Mutational analysis of a minibinder against a Pirellulaceae ankyrin repeat protein

The target is an ankyrin repeat domain-containing protein from Pirellulaceae.

Target sequence: MLVLVALVGGVLTAWRHWVFWPAQQERLGELILVSFPKPQMVDEIETMVRHNPALMNQQGLMTWAAMYGSSEFCEDLLDAGCDPNESS

Starting binder sequence: SEEFYEILEELREKVENFDGSPKIKQLLYKFLDILEEFIKALDETDDEEERIEYIMIIDHIIGNIIKLMAKH

The predicted pose of the binder on its target:
Amino acid sequence: MLVLVALVGGVLTAWRHWVFWPAQQERLGELILVSFPKPQMVDEIETMVRHNPALMNQQGLMTWAAMYGSSEFCEDLLDAGCDPNESS
Amino acid sequence: SEEFYEILEELREKVENFDGSPKIKQLLYKFLDILEEFIKALDETDDEEERIEYIMIIDHIIGNIIKLMAKH
Repeated sequence: MLVLVALVGGVLTAWRHWVFWPAQQERLGELILVSFPKPQMVDEIETMVRHNPALMNQQGLMTWAAMYGSSEFCEDLLDAGCDPNESS
Repeated sequence: SEEFYEILEELREKVENFDGSPKIKQLLYKFLDILEEFIKALDETDDEEERIEYIMIIDHIIGNIIKLMAKH
């Protein structure tokens, strides 16, 4: 029982690391290149990043936040350790 | 536009005198640099639709700078 649960947990962890998160990073990179996102798209991007902190190091995300994002989201990125001097 | 450059210089002075977190101050300097780039782009663009788009971005960046300073 415990060995089987550990193997399933290991497979799910590997899938999240090697498949799910790289796909989400690629999608985020595409989304932040859209000019003049509507308010609903801005909310979706901010929610996606807030729920998935691994995405907060995405190149260009802080510049996107300055142009279209909320000041609260800019703070969230800074608190997560995003370097404001790193730009794409 | 001369008006946006005046706003930029006023904001630079306010950021220079900002007493809050060093990390927030560093972010504010970056946002001022981005703001200046868009003000320059606005001055170089003749297309009315593009000019409106740049003004909207400039206004948004100014808003973020002010909100960050007011909160911190």

All structures described here, and all judgements of whether a mutation strengthens, weakens or preserves binding, are computed rather than measured.

Round 1 examines the Q26M variant, and the predicted result is parity with the template, the best design so far and at this point the starting sequence. Gln26, in binder helix 2, rests against target Pro84, and methionine does the same. The proline ring appears to accept either flexible side chain, with or without an amide. The mutation is not kept.

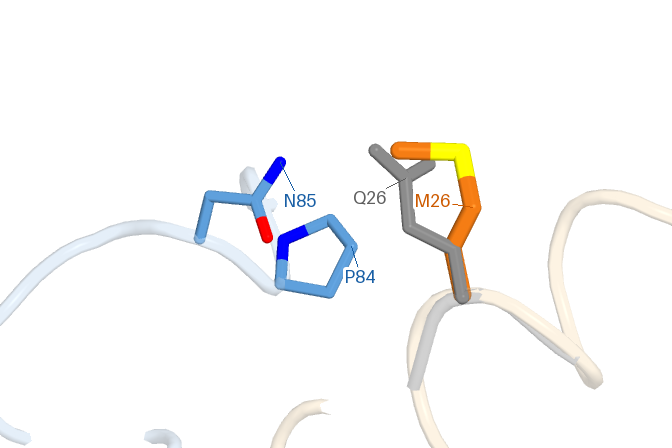
Q26M beside target Pro84 and Asn85, with the old side chain in gray, the new one in orange and target residues in blue. These views use one predicted model apiece and draw its polar contacts as dashes; the text follows the consensus of the predictions, so the two can differ.

In round 2, the binder bearing E53M is predicted to stick to the target as well as the template does. Glu53 in helix 3 lies against target Phe36, and Met53 preserves the contact. Removing the charge beside this aromatic ring brings no evident benefit, and the template stands.

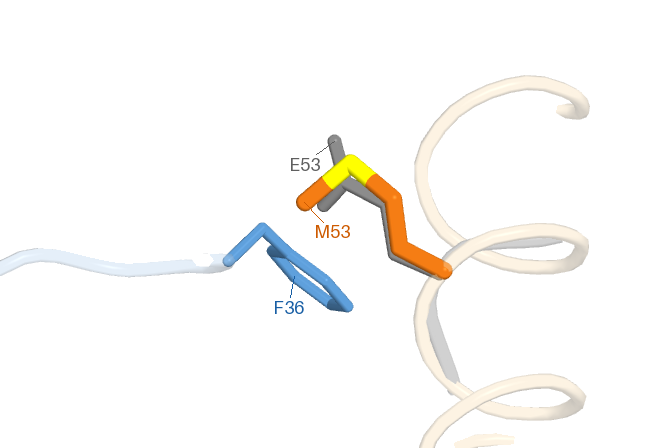
E53M next to target Phe36.

Round 3 introduces I34S, E53F and I61Y, which together sharply lower the predicted affinity. In the template, binder Ile34 meets target Thr63, Glu53 meets Phe36, and Ile61 grazes Ala66 and Met67. The variant cannot be placed reliably on the target, so its contacts are unknown. Serine removes nonpolar surface from helix 2, while the two rings may crowd helix 3, but these effects cannot be separated. All three mutations are discarded.

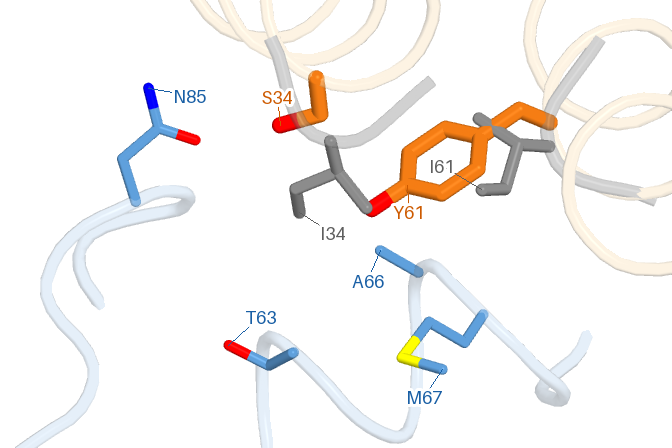
I61Y and I34S with target Thr63, Ala66, Met67 and Asn85.

Round 4 tests I34V, N64A and K71E, and the result is a large predicted loss relative to the template. Binder Asn64 in helix 3 hydrogen-bonds to the target backbone at Ala65, Ala66, Gly69 and Ser71, and binder Lys71 forms a salt bridge with target Glu75. Alanine has no side-chain group for such bonds, glutamate would set like charges together, and valine shortens the side chain facing target Thr63. Any of these could contribute, and the model offers no dependable arrangement to inspect. The template is retained.

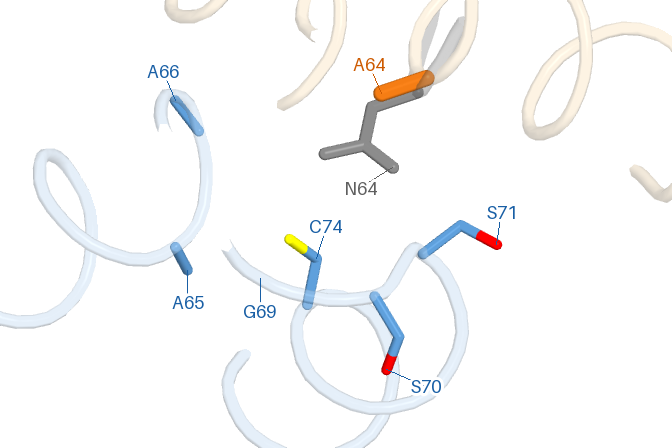
N64A among target Ala65, Ala66, Gly69, Ser70, Ser71 and Cys74.

The binder bearing F38A, in round 5, is expected to hold the target about as well as the template. Phe38 in helix 2 leans on target Met67, whereas alanine makes no lasting contact, and binder Leu27 also parts from target Pro84. Since a whole ring can go at so little cost, this contact is probably peripheral. Phe38 nevertheless stays.

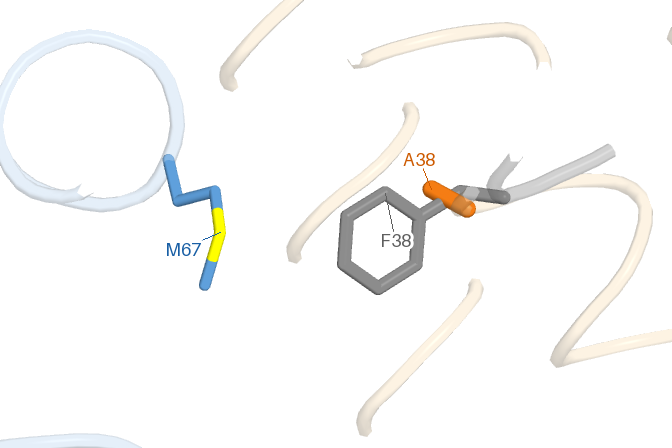
F38A near target Met67.

Introducing K30T in round 6 preserves the predicted affinity. Lys30 in helix 2 lies along target Pro84 and hydrogen-bonds to its backbone, while the shorter threonine only brushes Pro84, Asn85 and Ser87. The bond to this loop thus seems dispensable in the present template, which is left unchanged.

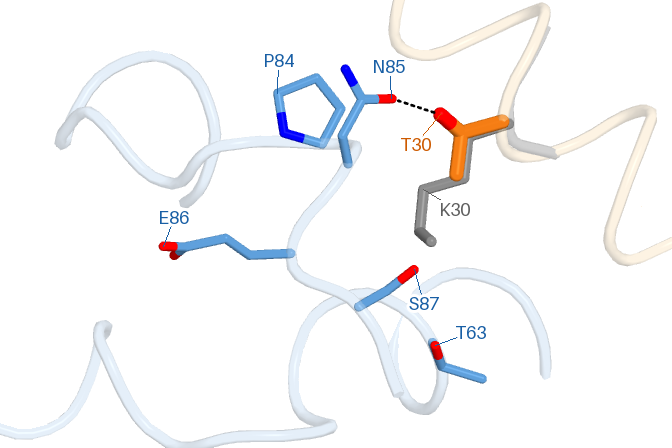
K30T with target Thr63, Pro84, Asn85, Glu86 and Ser87.

Round 7 examines Q26Y, L27I and F31D, and finds a large loss in predicted binding. In the template's helix 2, Gln26 touches target Pro84, Leu27 sits against Met62, Leu78 and Pro84, and Phe31 covers Met62, Ala66 and Cys74. No trustworthy complex emerges for the variant. Burying an aspartate in this nonpolar patch is a plausible cause, although the tyrosine and the differently branched isoleucine may share responsibility. None is carried forward.

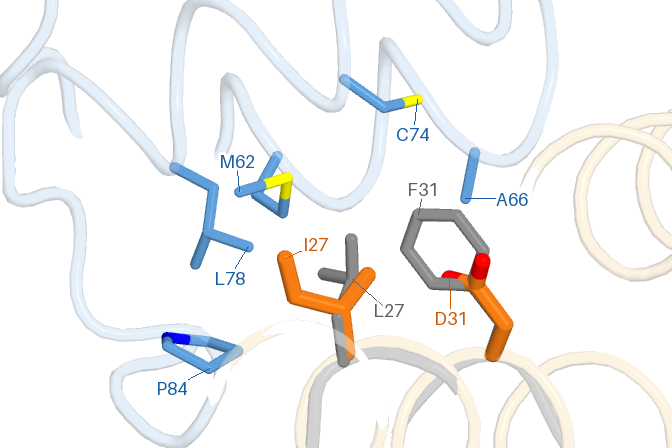
L27I and F31D, laid onto the earlier design's pose, with target Met62, Ala66, Cys74, Leu78 and Pro84.

In round 8, the binder bearing L68T is predicted to bind less well than the template. Leu68 in helix 3 rests on target Ser71 and Glu75, which threonine scarcely reaches. Helix 2 loosens too, as binder Ile24, Leu27 and Phe31 lose touch with target Leu78, Pro84 and Met62, respectively. A smaller, more polar side chain may support this part of the interface less well, and leucine is kept.

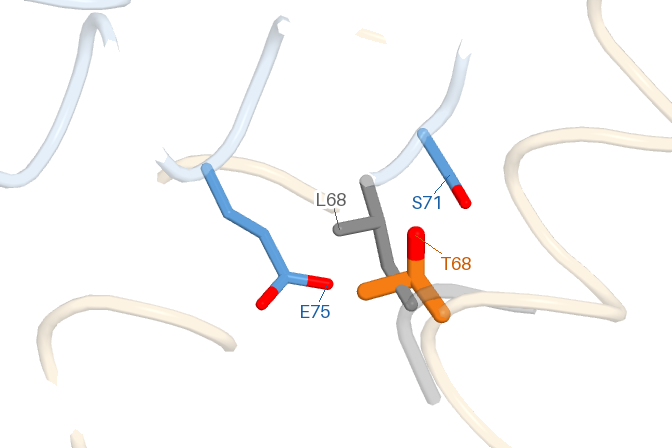
L68T facing target Ser71 and Glu75.

Round 9 introduces F31M, H60N and K67G, leaving the predicted affinity about level. Binder Met31 keeps the phenylalanine's contacts with target Ala66 and Cys74, though not Met62. Binder His60 in helix 3 lies against target Met67 and Tyr68 and bonds to the backbone of Tyr68 and Gly69; asparagine gives up the packing but bonds to the backbone of all three. Binder Gly67 loses the lysine's contact with target Ser71. Elsewhere, binder Lys30 gains a hydrogen bond to target Thr63, and Ile34 shifts from Thr63 to Met67, which binder Ile57 leaves. Gains and losses may cancel, and the template remains.

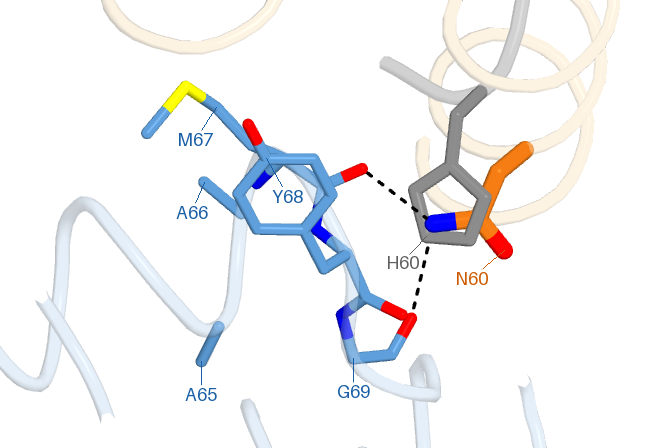
H60N with target Ala65, Ala66, Met67, Tyr68 and Gly69.

Round 10 examines H60W, and the result is a predicted gain over the template. Like histidine, tryptophan hydrogen-bonds to the backbone of target Tyr68 and Gly69, but its packing moves from Met67 and Tyr68 to Tyr68 and Gly69. The indole probably helps by retaining a hydrogen-bond donor while spreading a broader ring over the surface that glycine leaves open. Helix 2 also resettles: binder Lys30 bonds to target Thr63, Leu27 trades Met62 and Pro84 for Cys74, and Ile24 eases away from Leu78. This variant becomes the template.

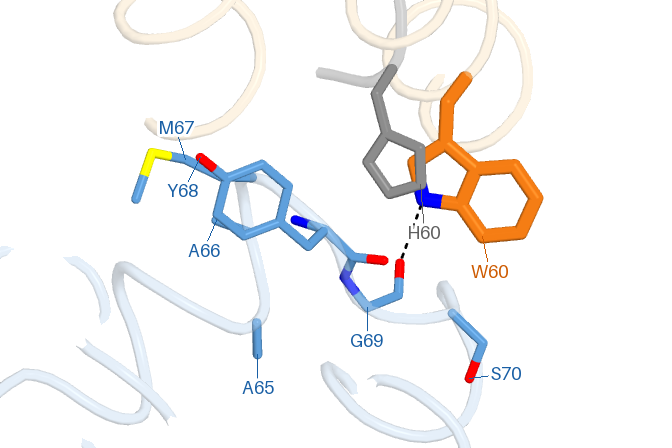
H60W with the target stretch from Ala65 to Ser70.

The binder bearing Y5W, in round 11, is predicted to stick as well as the new template. Position 5 lies in helix 1, where neither tyrosine nor tryptophan makes sustained contact with the target. Exchanging aromatic rings away from the interface would be expected to matter little, and the mutation is dropped.

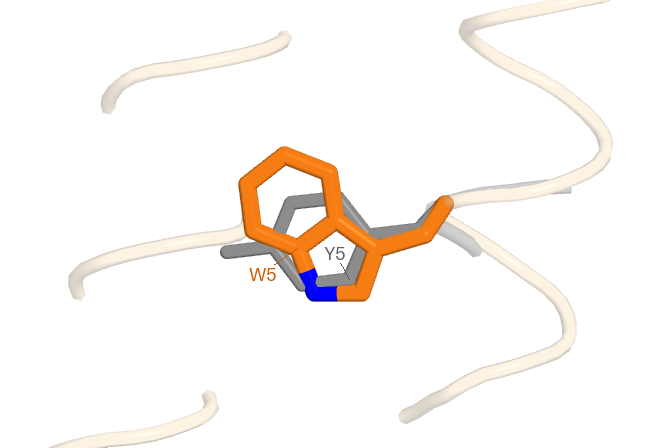
Y5W, with no target residue close enough to be drawn.

Introducing Y54L in round 12 maintains the predicted affinity. Tyr54 in helix 3 sits against target Phe36, and leucine takes over that contact. An aliphatic surface apparently serves as well as an aromatic one here, and the template keeps its tyrosine.

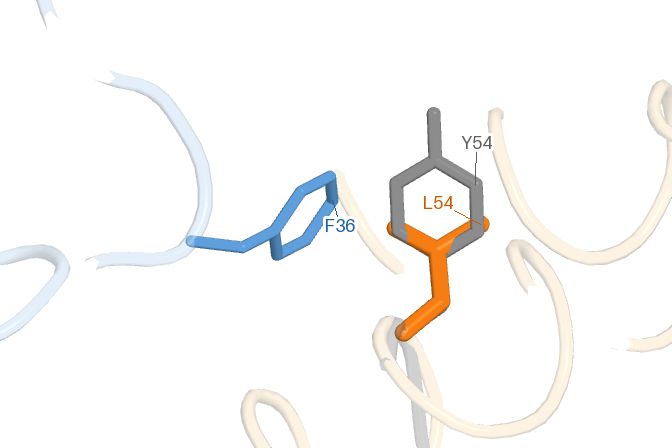
Y54L beside target Phe36.

Round 13 tests I24A, with a large predicted loss relative to the template. Ile24 in helix 2 only skims target Glu75 and Leu78, yet the smaller alanine settles against Leu78. Binder Leu27 and Phe31 regain target Met62 and Ile34 returns to Thr63, while Lys30 loses its hydrogen bonds to Thr63 and the Pro84 backbone. These contacts do not readily explain so large a loss, especially as K30T was tolerated earlier. Isoleucine may help to position helix 2, and it is retained.

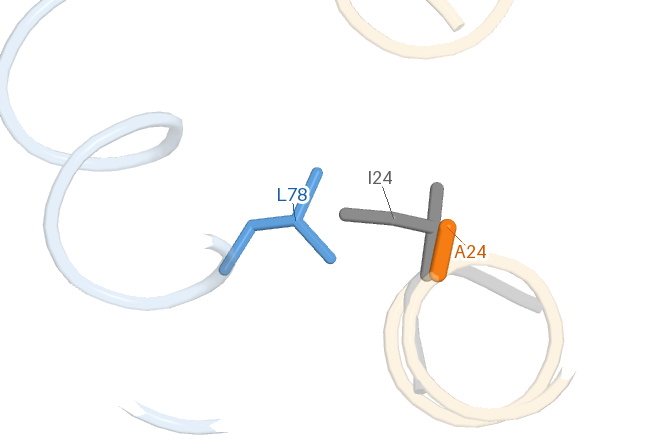
I24A at target Leu78, with the old binder laid onto the new pose.

In round 14, the binder bearing L27Q, I61M and N64S is predicted to bind far worse than the template. There, binder Leu27 nestles against target Cys74 and Leu78, Ile61 grazes Ala66 and Met67, and Asn64 bonds to the Gly69 backbone while touching Ser71. The variant's position on the target is uncertain. Glutamine brings a polar group to a nonpolar site, serine may be too short for the backbone bond, and methionine changes the shape at position 61, but no single cause is isolated. The set is rejected.

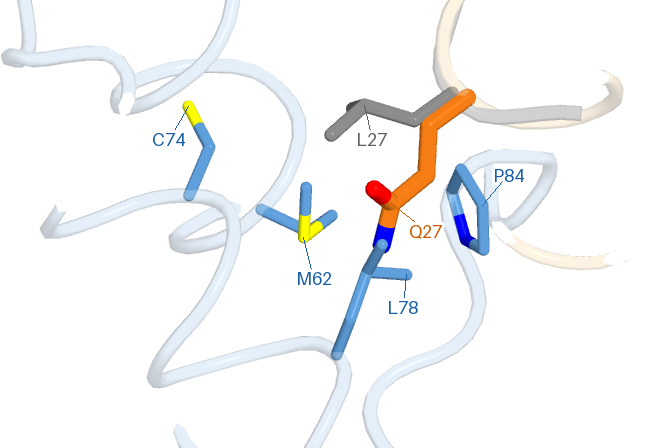
L27Q, laid onto the earlier design's pose, with target Met62, Cys74, Leu78 and Pro84.

Introducing K67L in round 15 greatly lowers the predicted affinity. Lys67 in helix 3 has only a glancing contact with target Ser71, and the variant yields no credible bound structure, so the contacts leave the loss unexplained. Glycine was tolerated here in round 9, albeit with other mutations and an earlier template. The difficulty may therefore be a branched, nonpolar group at this polar site more than the absence of lysine. The template is unchanged.

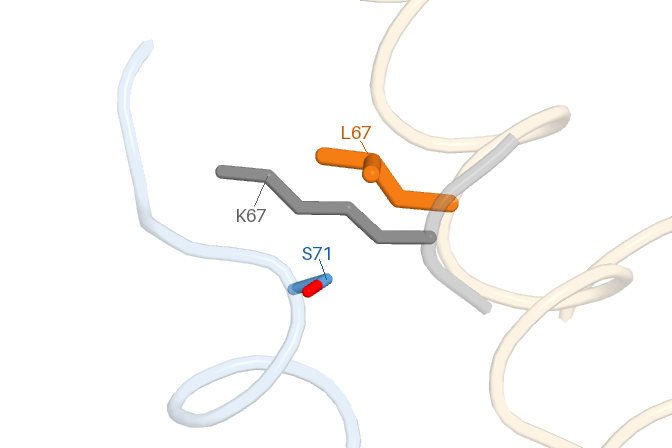
K67L near target Ser71.

Round 16 examines L27F, F31W and I34W, and predicted binding falls far below that of the template. On successive turns of helix 2, Leu27 meets target Cys74 and Leu78, Phe31 meets Ala66 and Cys74, and Ile34 meets Ala66 and Met67. The model finds no convincing fit for the variant. Enlarging all three at once probably overfills this closely fitted surface, although one enlargement alone might be tolerated. None is adopted.

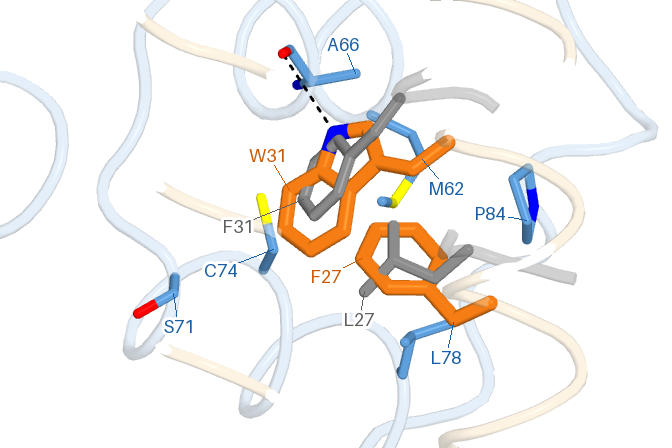
L27F and F31W with target Met62, Ala66, Ser71, Cys74, Leu78 and Pro84.

In round 17, the binder bearing E53N, L68V and K71R is predicted to stick better than the template. Binder Asn53 keeps the contact with target Phe36, which binder Phe38 now joins, and Val68 only grazes target Ser71 and Glu75, whereas leucine rested on Glu75. Binder Lys71 paired with Glu75 alone; arginine forms salt bridges with both target Glu72 and Glu75 and hydrogen-bonds to Ser71. Its broad guanidinium group suits this acidic patch and is the likeliest source of the gain, though it is not tested alone. Valine resembles the threonine of round 8 in shape, so either its nonpolar character matters or the other changes compensate. All three mutations enter the template.

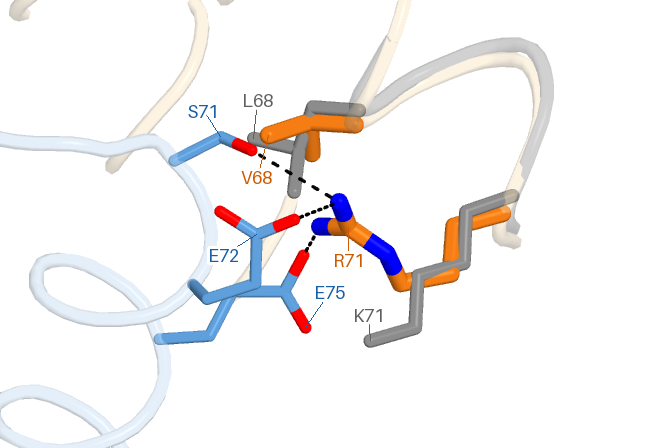
K71R and L68V with target Ser71, Glu72 and Glu75.

This last template, carrying E53N, H60W, L68V and K71R, is the best design overall. It is predicted to bind far better than the starting design, and its interface is modelled with confidence.

Final binder sequence: SEEFYEILEELREKVENFDGSPKIKQLLYKFLDILEEFIKALDETDDEEERINYIMIIDWIIGNIIKVMARH

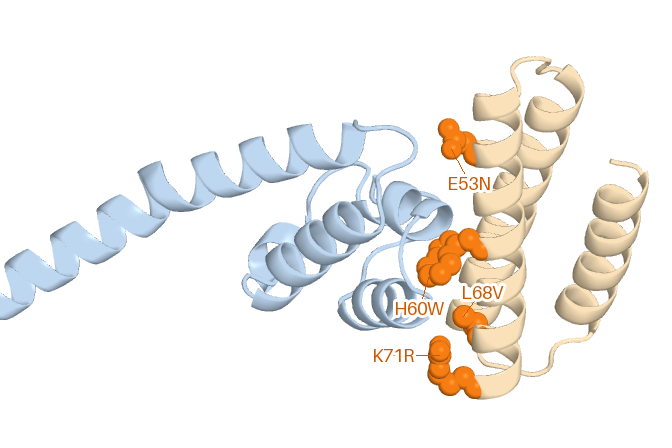
The whole final complex, with the target in pale blue, the binder in pale orange and side chains that differ from the start as orange spheres.

The predictions favor a binder that presents two complementary helices. On helix 2, Leu27, Phe31 and Ile34 cover the nonpolar target surface of Ala66, Met67, Cys74 and Leu78, and Ile24 is best preserved despite its modest contact. On helix 3, the favored residues are tryptophan at 60, to cover and hydrogen-bond to target Tyr68 and Gly69, asparagine at 64 for the neighboring backbone, a nonpolar residue at 68, and arginine at 71 facing target Glu72 and Glu75. Binder Ile57 adds nonpolar contact with target Phe36 and Tyr68, while binder positions 5, 26, 30, 38, 53 and 54 tolerate the single substitutions tried.

The predictions disfavor alanine at binder position 24, leucine at 67 and threonine at 68. With less certainty, because the mutations come in combination, they also argue against polar, charged or jointly enlarged side chains at 27, 31 and 34, against shortening Asn64, and against a negative charge at 71.